# Designing a nanobody against ribonuclease VapC

The target is the bacterial ribonuclease VapC: MPPGKLLPDTCAWIDFLRGRQTPLAVVLEQSLLSSEVMTCGVVLLELLQGIKSPREEELVQNALQALPHLEMSRDLWIKTGKLSSRLRSKGHILPLSDIIIAVLALEHNCAVLTVDRHFEVVPGLKAIKGSL

The starting nanobody, numbered sequentially like the target, is: DVQLQESGGGLVQAGGSLRLSCAASGSFTFNILAGWWRQAPGKEREFVARITPLGITKLADSVKGRFTISIDSAENTLALQMNRLKPEDTAVYYCFAKGPRLYWGQGTQVTVSS

This is the structural model for those sequences.
């Protein structure tokens, strides 16, 4: 059962947008109909940089602009740096994009929709992999 | 707040066609997830069709090959083309669209006579 707020990662959006029949796409579509689905800058950036068609770029941009957007702040950047340092000290090296997504999800009480196991080591973070 | 308004319903003989349209108030556009559900008398609402931002469609098995869902970007409307209508297609048809929240229309009656 999906939680009340969902922050899908870039792969979940790609699967949904391209019509792929993956568990991530299924959960994302269901959540769009039943839950609050959030966006963030890293996901928007990664989606747009992978699109070459100006028409598709506009469609994707307009779709995500209609959803709530989670913004970084100076305080959240500081939290991100501290979280990254803490995880590194325990042997967990995560991409910056994953740490940013994790901090936004923690701050806003979102579950992250992803197959990326990096999120499993983040304390207090709920990650959903899209089981059928 | 966004309001969705259906049009194009009515009475049609079996085998005939209808085209439903759904218009949105204000600057709202059908960009995320939009579609149609229907409800026949005494039955639960049933999924009919939906379309995604890049035009990927899904239709209920009961209407595949007969119904087509589309977005008219120039008119900013969501459409449902219904061909080879059957009496069992008789229902109130509701459009829905996802924006900041999920919006539903008031419904339009489609009646298919034998």
């Amino acid at each position: 059962m999906p939680p009340g707020k969902l922050l899908p990662d870039t792969c979940a959006w790609i699967d949904f947008l391209r019509g792929r029949q993956t568990p991530l796409a299924v959960v994302l579509e269901q959540s769009l109909l039943s839950s609050e689905v959030m966006t963030c800058g890293v996901v928007l950036l990664e989606l747009l940089q992978g699109i070459k068609s100006p028409r598709e770029e506009e469609l994707v941009q307009n779709a995500l602009q209609a959803l709530p957007h989670l913004e970084m702040s100076r305080d959240l950047w500081i939290k991100t740096g501290k979280l990254s340092s803490r995880l590194r000290s325990k042997g967990h090296i995560l991409p910056l994009s994953d740490i940013i997504i994790a901090v936004l999800a923690l701050e806003h009480n979102c579950a992250v929709l992803t197959v990326d196991r990096h999120f499993e080591v983040v304390p207090g973070l709920k990650a959903i992999k899209g089981s059928l | 707040d966004v309001q969705l308004q259906e049009s194009g319903g009515g009475l049609v003989q079996a085998g005939g066609s209808l085209r439903l349209s759904c218009a949105a108030s204000g600057s709202f556009t059908f960009n995320i997830l939009a579609g149609w559900w229907r409800q026949a008398p005494g039955k639960e609402r049933e999924f009919v069709a939906r379309i995604t931002p890049l035009g990927i469609t899904k239709l209920a098995d009961s209407v595949k090959g007969r119904f087509t869902i589309s977005i008219d970007s120039a008119e900013n409307t969501l459409a449902l083309q219904m061909n080879r209508l059957k009496p069992e297609d008789t229902a109130v048809y509701y459009c829905f669209a996802k924006g900041p929240r999920l919006y539903w229309g008031q419904g339009t009656q489609v009646t298919v006579s034998s």

None of these binders has been made or tested, and every structure and binding effect is a prediction.

## CDR1 and CDR2 against the target's helices

What does Asn31Arg do in the binder's CDR1? Predicted binding is essentially unchanged, so the starting design remains the running best. Asn31 rests against target Asn62, and the longer arginine also reaches Ala63, but neither the extra reach nor the charge brings a clear benefit.

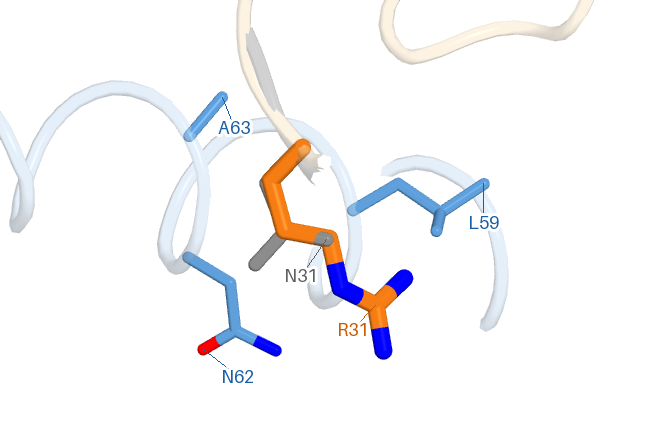
Asn31Arg beside target Leu59, Asn62 and Ala63, with the old side chain gray, the new one orange and target residues blue. Dashes in these pictures mark polar contacts in a single prediction; some don't hold up in repeat predictions, and the text doesn't count them.

How does Pro53Lys fare in CDR2? Predicted binding is much weaker. The proline sits against target Phe16, Leu17 and Ala63, whereas lysine meets only Leu59, and neighboring binder Leu54 loses target Arg18 and Glu56. A charged side chain probably suits this nonpolar patch poorly.

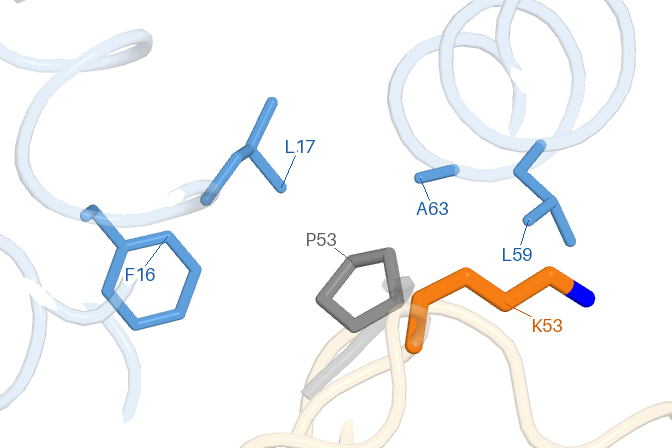
Pro53Lys with target Phe16, Leu17, Leu59 and Ala63.

## Around target Leu33 and the CDR3 loop

What follows from Leu33Asn + Phe96Gly + Leu102Phe, spanning CDR1 and CDR3? The modelled interface deteriorates sharply. All three original side chains gather around target Leu33. Asn33 keeps only target Phe16 and Gly96 has no steady partner, although Phe102 holds its contact and binder Trp37 gains one with that leucine. Thinning this hydrophobic cluster is a plausible cause, but the mutations cannot be judged separately here.

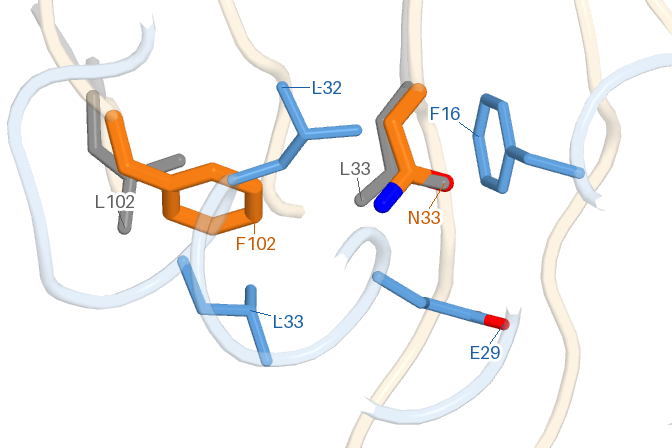
Leu33Asn and Leu102Phe with target Phe16, Glu29, Leu32 and Leu33.

What about Gly99Val in CDR3? It is computed to be unfavorable. Gly99 only grazes target Ala66 and Leu67, and valine makes no lasting contact. Binder Pro100 gains target Leu67, while binder Leu33 loses target Glu29. The loop may need a backbone shape that glycine adopts more easily.

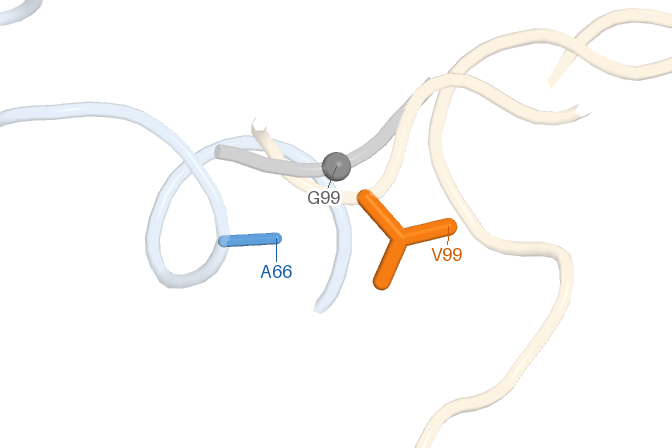
Gly99Val near target Ala66.

How does Leu54Gln + Lys98Val + Gly99Phe turn out? Predicted binding is far weaker, and the binder can no longer be placed reliably on the target. In the running best, Leu54 lies against target Leu17, Arg18, Glu56 and Leu59, while Lys98 hydrogen-bonds to the backbone of target Leu32. This mutant replaces both residues and the loop glycine, so no single cause can be picked out.

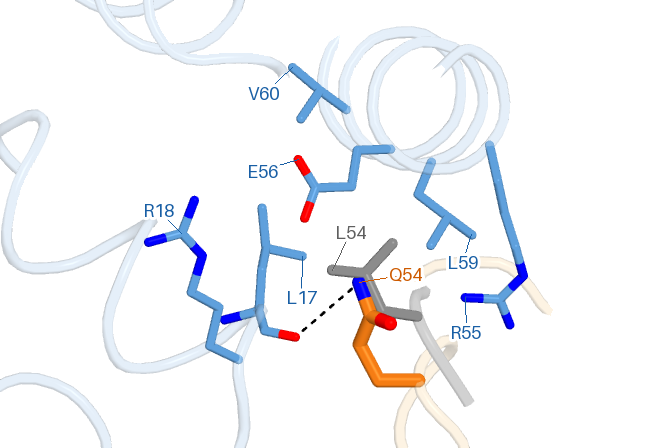
Leu54Gln with target Leu17, Arg18, Arg55, Glu56, Leu59 and Val60.

## Nonpolar contacts of CDR2 and CDR3

What happens with Pro53Leu? The modelled interface is about as good as before. Leucine keeps target Leu17 and Ala63 and trades Phe16 for Leu59 and Val60, while binder Ile32 and Leu33 lose target Ala66 and Phe16, respectively. The patch seems to accept a larger nonpolar group without rewarding it.

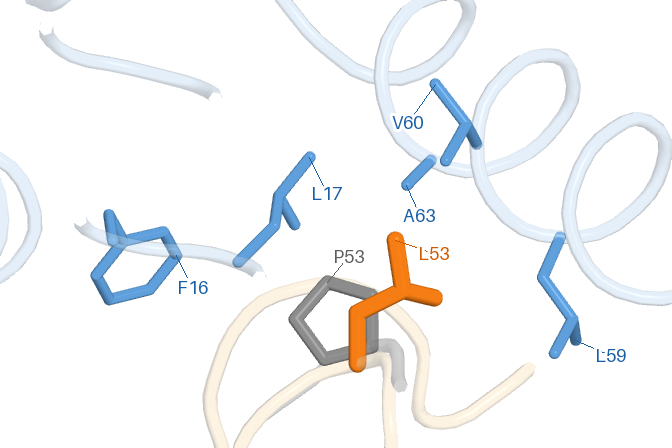
Pro53Leu with target Phe16, Leu17, Leu59, Val60 and Ala63.

What is the effect of Phe96Tyr in CDR3? It is computed to be neutral. Either ring leans on target Leu33, and the added hydroxyl finds no hydrogen-bond partner on the target.

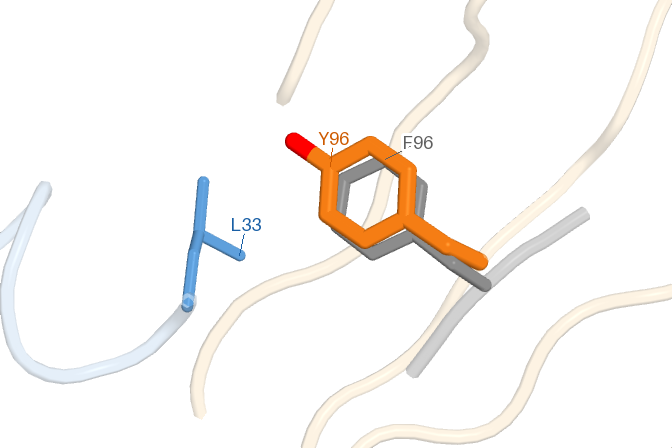
Phe96Tyr beside target Leu33.

How does Pro53Val compare? Predicted binding is stronger, and this mutant becomes the running best. Valine keeps target Ala63 and exchanges Phe16 and Leu17 for Leu59. Binder Ile32 loses target Ala66, and binder Leu54 loses Arg18. A compact, uncharged residue suits the patch chemically, but the contacts alone do not explain the gain.

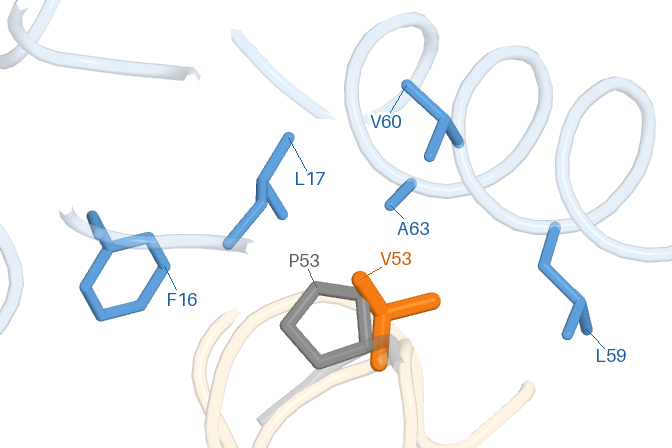
Pro53Val with target Phe16, Leu17, Leu59, Val60 and Ala63.

## The far end of CDR2

What comes of Ile56Ala + Lys58Arg + Gly99Gln? The combination is computed to be unfavorable. Ala56 keeps target Arg18 but lets go of Gly19, and Arg58 forms a salt bridge with target Glu29, where lysine had no steady partner. Binder Thr52 gains a hydrogen bond to the backbone of target Leu17, and binder Leu54 regains Arg18. On the other side, binder Leu33 loses target Glu29, and Gln99 gives up the glycine's light touch on the target.

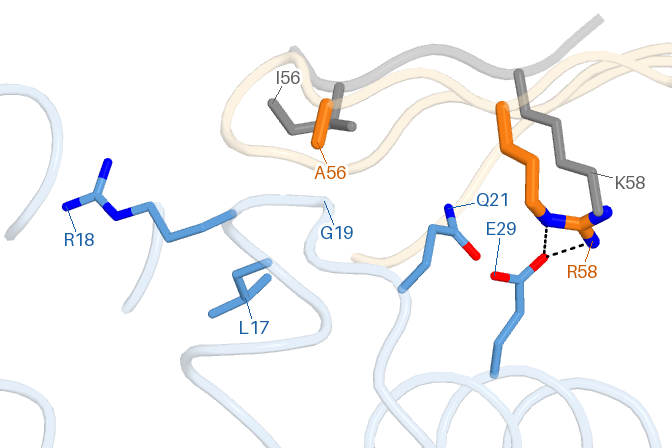
Ile56Ala and Lys58Arg with target Leu17, Arg18, Gly19, Gln21 and Glu29.

And Phe28Met + Ile56Ala + Lys58Arg? The modelled interface improves, and all three mutations join Val53 in the running best. The same salt bridge and backbone hydrogen bond appear, while position 28 in CDR1 has no steady target contact with either residue. The smaller alanine may let CDR2 settle closer as arginine reaches the glutamate. Since the two mutants share this pair, Gln99 is the likely liability in the previous one.

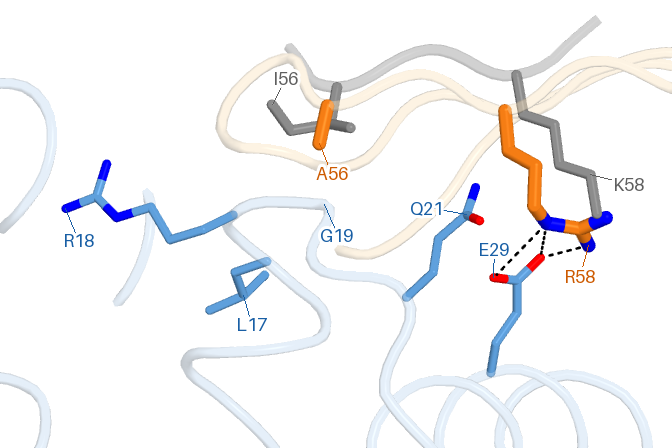
Ile56Ala and Lys58Arg beside target Leu17, Arg18, Gly19, Gln21 and Glu29.

What does Asn31Gly + Val53Pro + Arg58Lys do? Predicted binding stays about level, and the running best stands. Gly31 only skims target Ala63, Pro53 swaps Leu59 for Leu17, and Lys58 loses the salt bridge to Glu29. Binder Ile32 gains target Trp13 and Leu64, which may offset that loss.

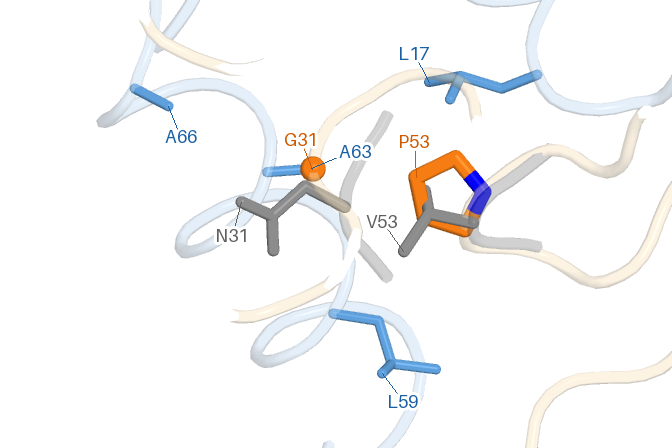
Val53Pro and Asn31Gly with target Leu17, Leu59, Ala63 and Ala66.

## Side-chain size on the hydrophobic face

How does Ile32Phe fare in CDR1? Predicted binding is much weaker. Isoleucine nestles among target Phe16, Leu32, Ala63 and Leu67. Phenylalanine loses Phe16 but adds Trp13 and Leu64, so touching more residues does not mean fitting better. The rigid ring may be too bulky for this site.

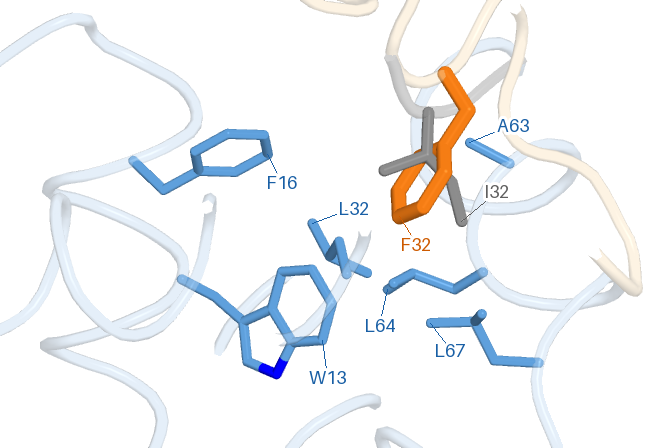
Ile32Phe with target Trp13, Phe16, Leu32, Ala63, Leu64 and Leu67.

What does Leu102Phe do on its own? The modelled interface deteriorates. Both residues touch target Leu33, but binder Lys98 loses its hydrogen bond to the backbone of target Leu32, perhaps because the ring nudges CDR3. This mutation may therefore have contributed to the earlier result with Leu33Asn and Phe96Gly.

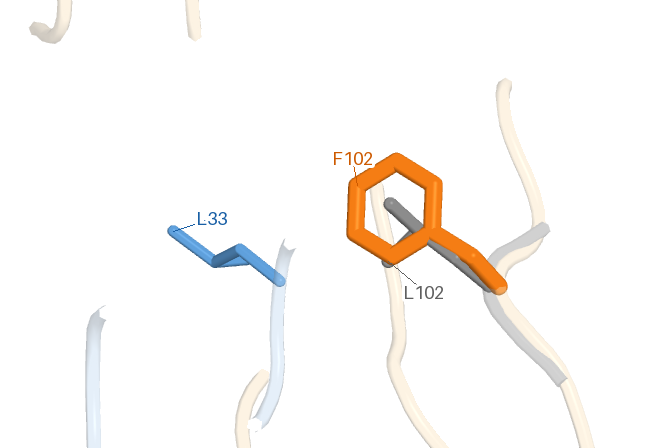
Leu102Phe beside target Leu33.

What about Val53Gly? Predicted binding hardly moves, so valine stays. Glycine gives up valine's packing on target Leu59 and Ala63 and merely brushes Leu17 and Leu59. Binder Asn31 gains target Asn62, while binder Ile32 loses Phe16. This suggests that valine's earlier advantage over proline owes little to packing and may reflect freedom from proline's backbone constraint.

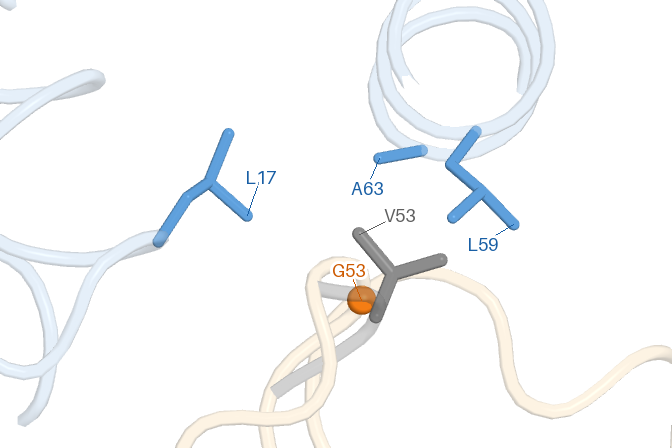
Val53Gly with target Leu17, Leu59 and Ala63.

## Target Glu29 and the surrounding loops

How does Arg50His turn out in CDR2? It is computed to make little difference and is not kept. Histidine still lies against target Glu29, with a hydrogen bond in place of the salt bridge. A positive charge here appears dispensable, possibly because binder Arg58 also pairs with that glutamate.

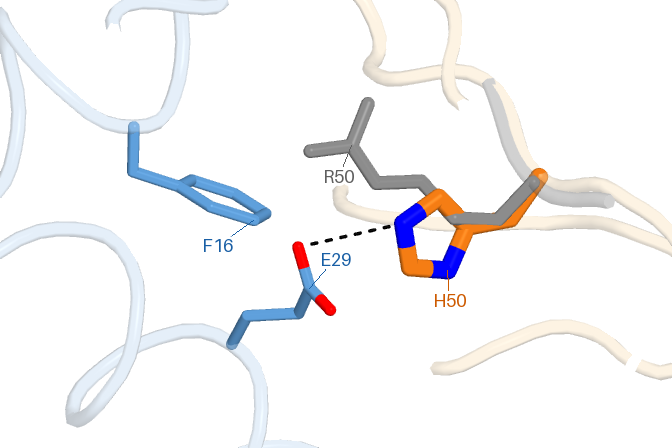
Arg50His with target Phe16 and Glu29.

What is the result of Val53Pro + Arg58Lys + Gly99Asn? It is computed to be strongly unfavorable. Pro53 returns to target Phe16 and Leu17, Lys58 drops the salt bridge, and Asn99 only grazes Ala66. Binder Ala56 loses target Arg18, though binder Asn31 gains a hydrogen bond to the backbone of target Asn62. The same two reversions were tolerated alongside Asn31Gly, so suspicion falls on Asn99, although the comparison does not isolate it.

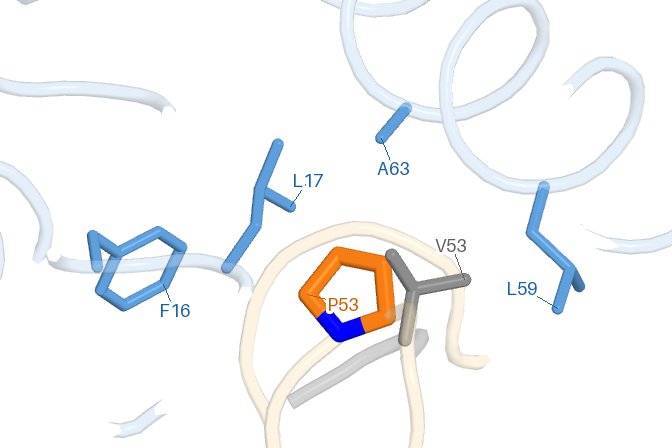
Val53Pro with target Phe16, Leu17, Leu59 and Ala63.

What does the reversion Met28Phe do? The modelled interface is much the same, and methionine stays. Neither residue has a steady contact with the target. The earlier gain from Phe28Met + Ile56Ala + Lys58Arg therefore probably came from the CDR2 pair.

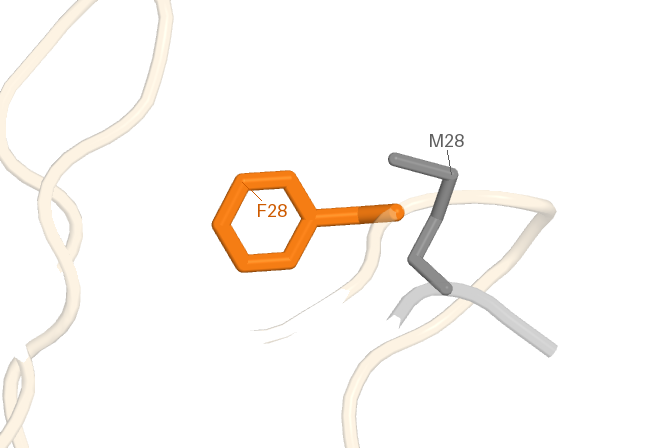
Met28Phe, with no target residue close enough to be drawn.

How does Arg50Asn compare? Predicted binding is stronger, and this mutant becomes the running best. Asparagine replaces the arginine's salt bridge and packing with a hydrogen bond to target Glu29. Binder Ile32 gains target Trp13 and loses Phe16 and Leu67. Histidine also makes a hydrogen bond yet brings no gain, so asparagine's smaller size may be what helps.

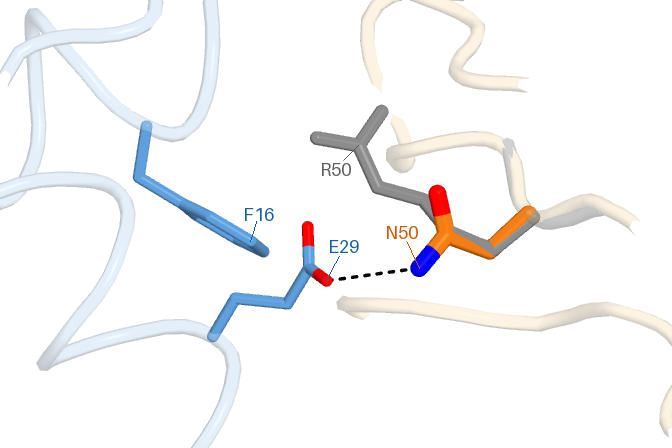
Arg50Asn with target Phe16 and Glu29.

## What VapC wants from a binder

The best design overall carries Phe28Met + Arg50Asn + Pro53Val + Ile56Ala + Lys58Arg. Its predicted binding is much stronger than that of the starting design, and its interface is modelled with confidence.

Its sequence is: DVQLQESGGGLVQAGGSLRLSCAASGSMTFNILAGWWRQAPGKEREFVANITVLGATRLADSVKGRFTISIDSAENTLALQMNRLKPEDTAVYYCFAKGPRLYWGQGTQVTVSS

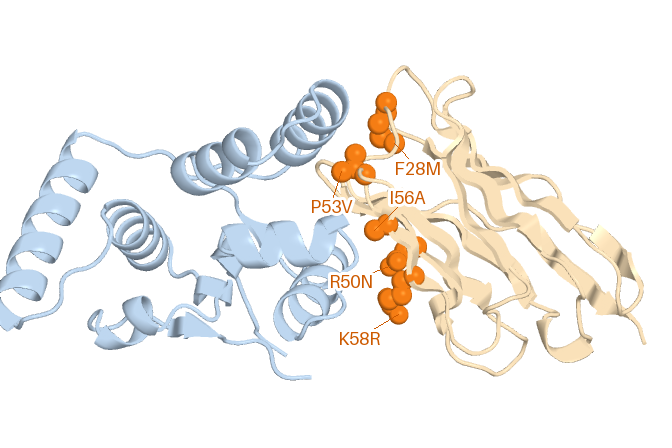
The whole final complex, with the target pale blue, the binder pale orange and the side chains that differ from the start as orange spheres.

The predictions favor a hydrophobic center built from moderately sized side chains. Binder Ile32 fits among target Trp13, Leu17, Leu32 and Ala63, and binder Leu33 meets Phe16. Binder Leu54 covers target Leu17, Arg18, Glu56 and Val60, though it is never varied alone. Position 53 does best with something small and uncharged, such as valine or glycine. Target Leu33 is covered by binder Leu102 and a ring at position 96, either phenylalanine or tyrosine.

Around that center, the predictions favor a short polar residue, Asn50, together with the longer Arg58, both engaging target Glu29. Paired with Arg58, the small Ala56 goes with a hydrogen bond from binder Thr52 to the backbone of target Leu17. Binder positions 28 and 31 seem to matter little.

The predictions argue against lysine at binder position 53, phenylalanine at 32 or 102, and stripping the nonpolar side chains from around target Leu33. They also favor keeping binder Gly99: it hardly meets the target, yet every mutant that replaces it has weaker predicted binding.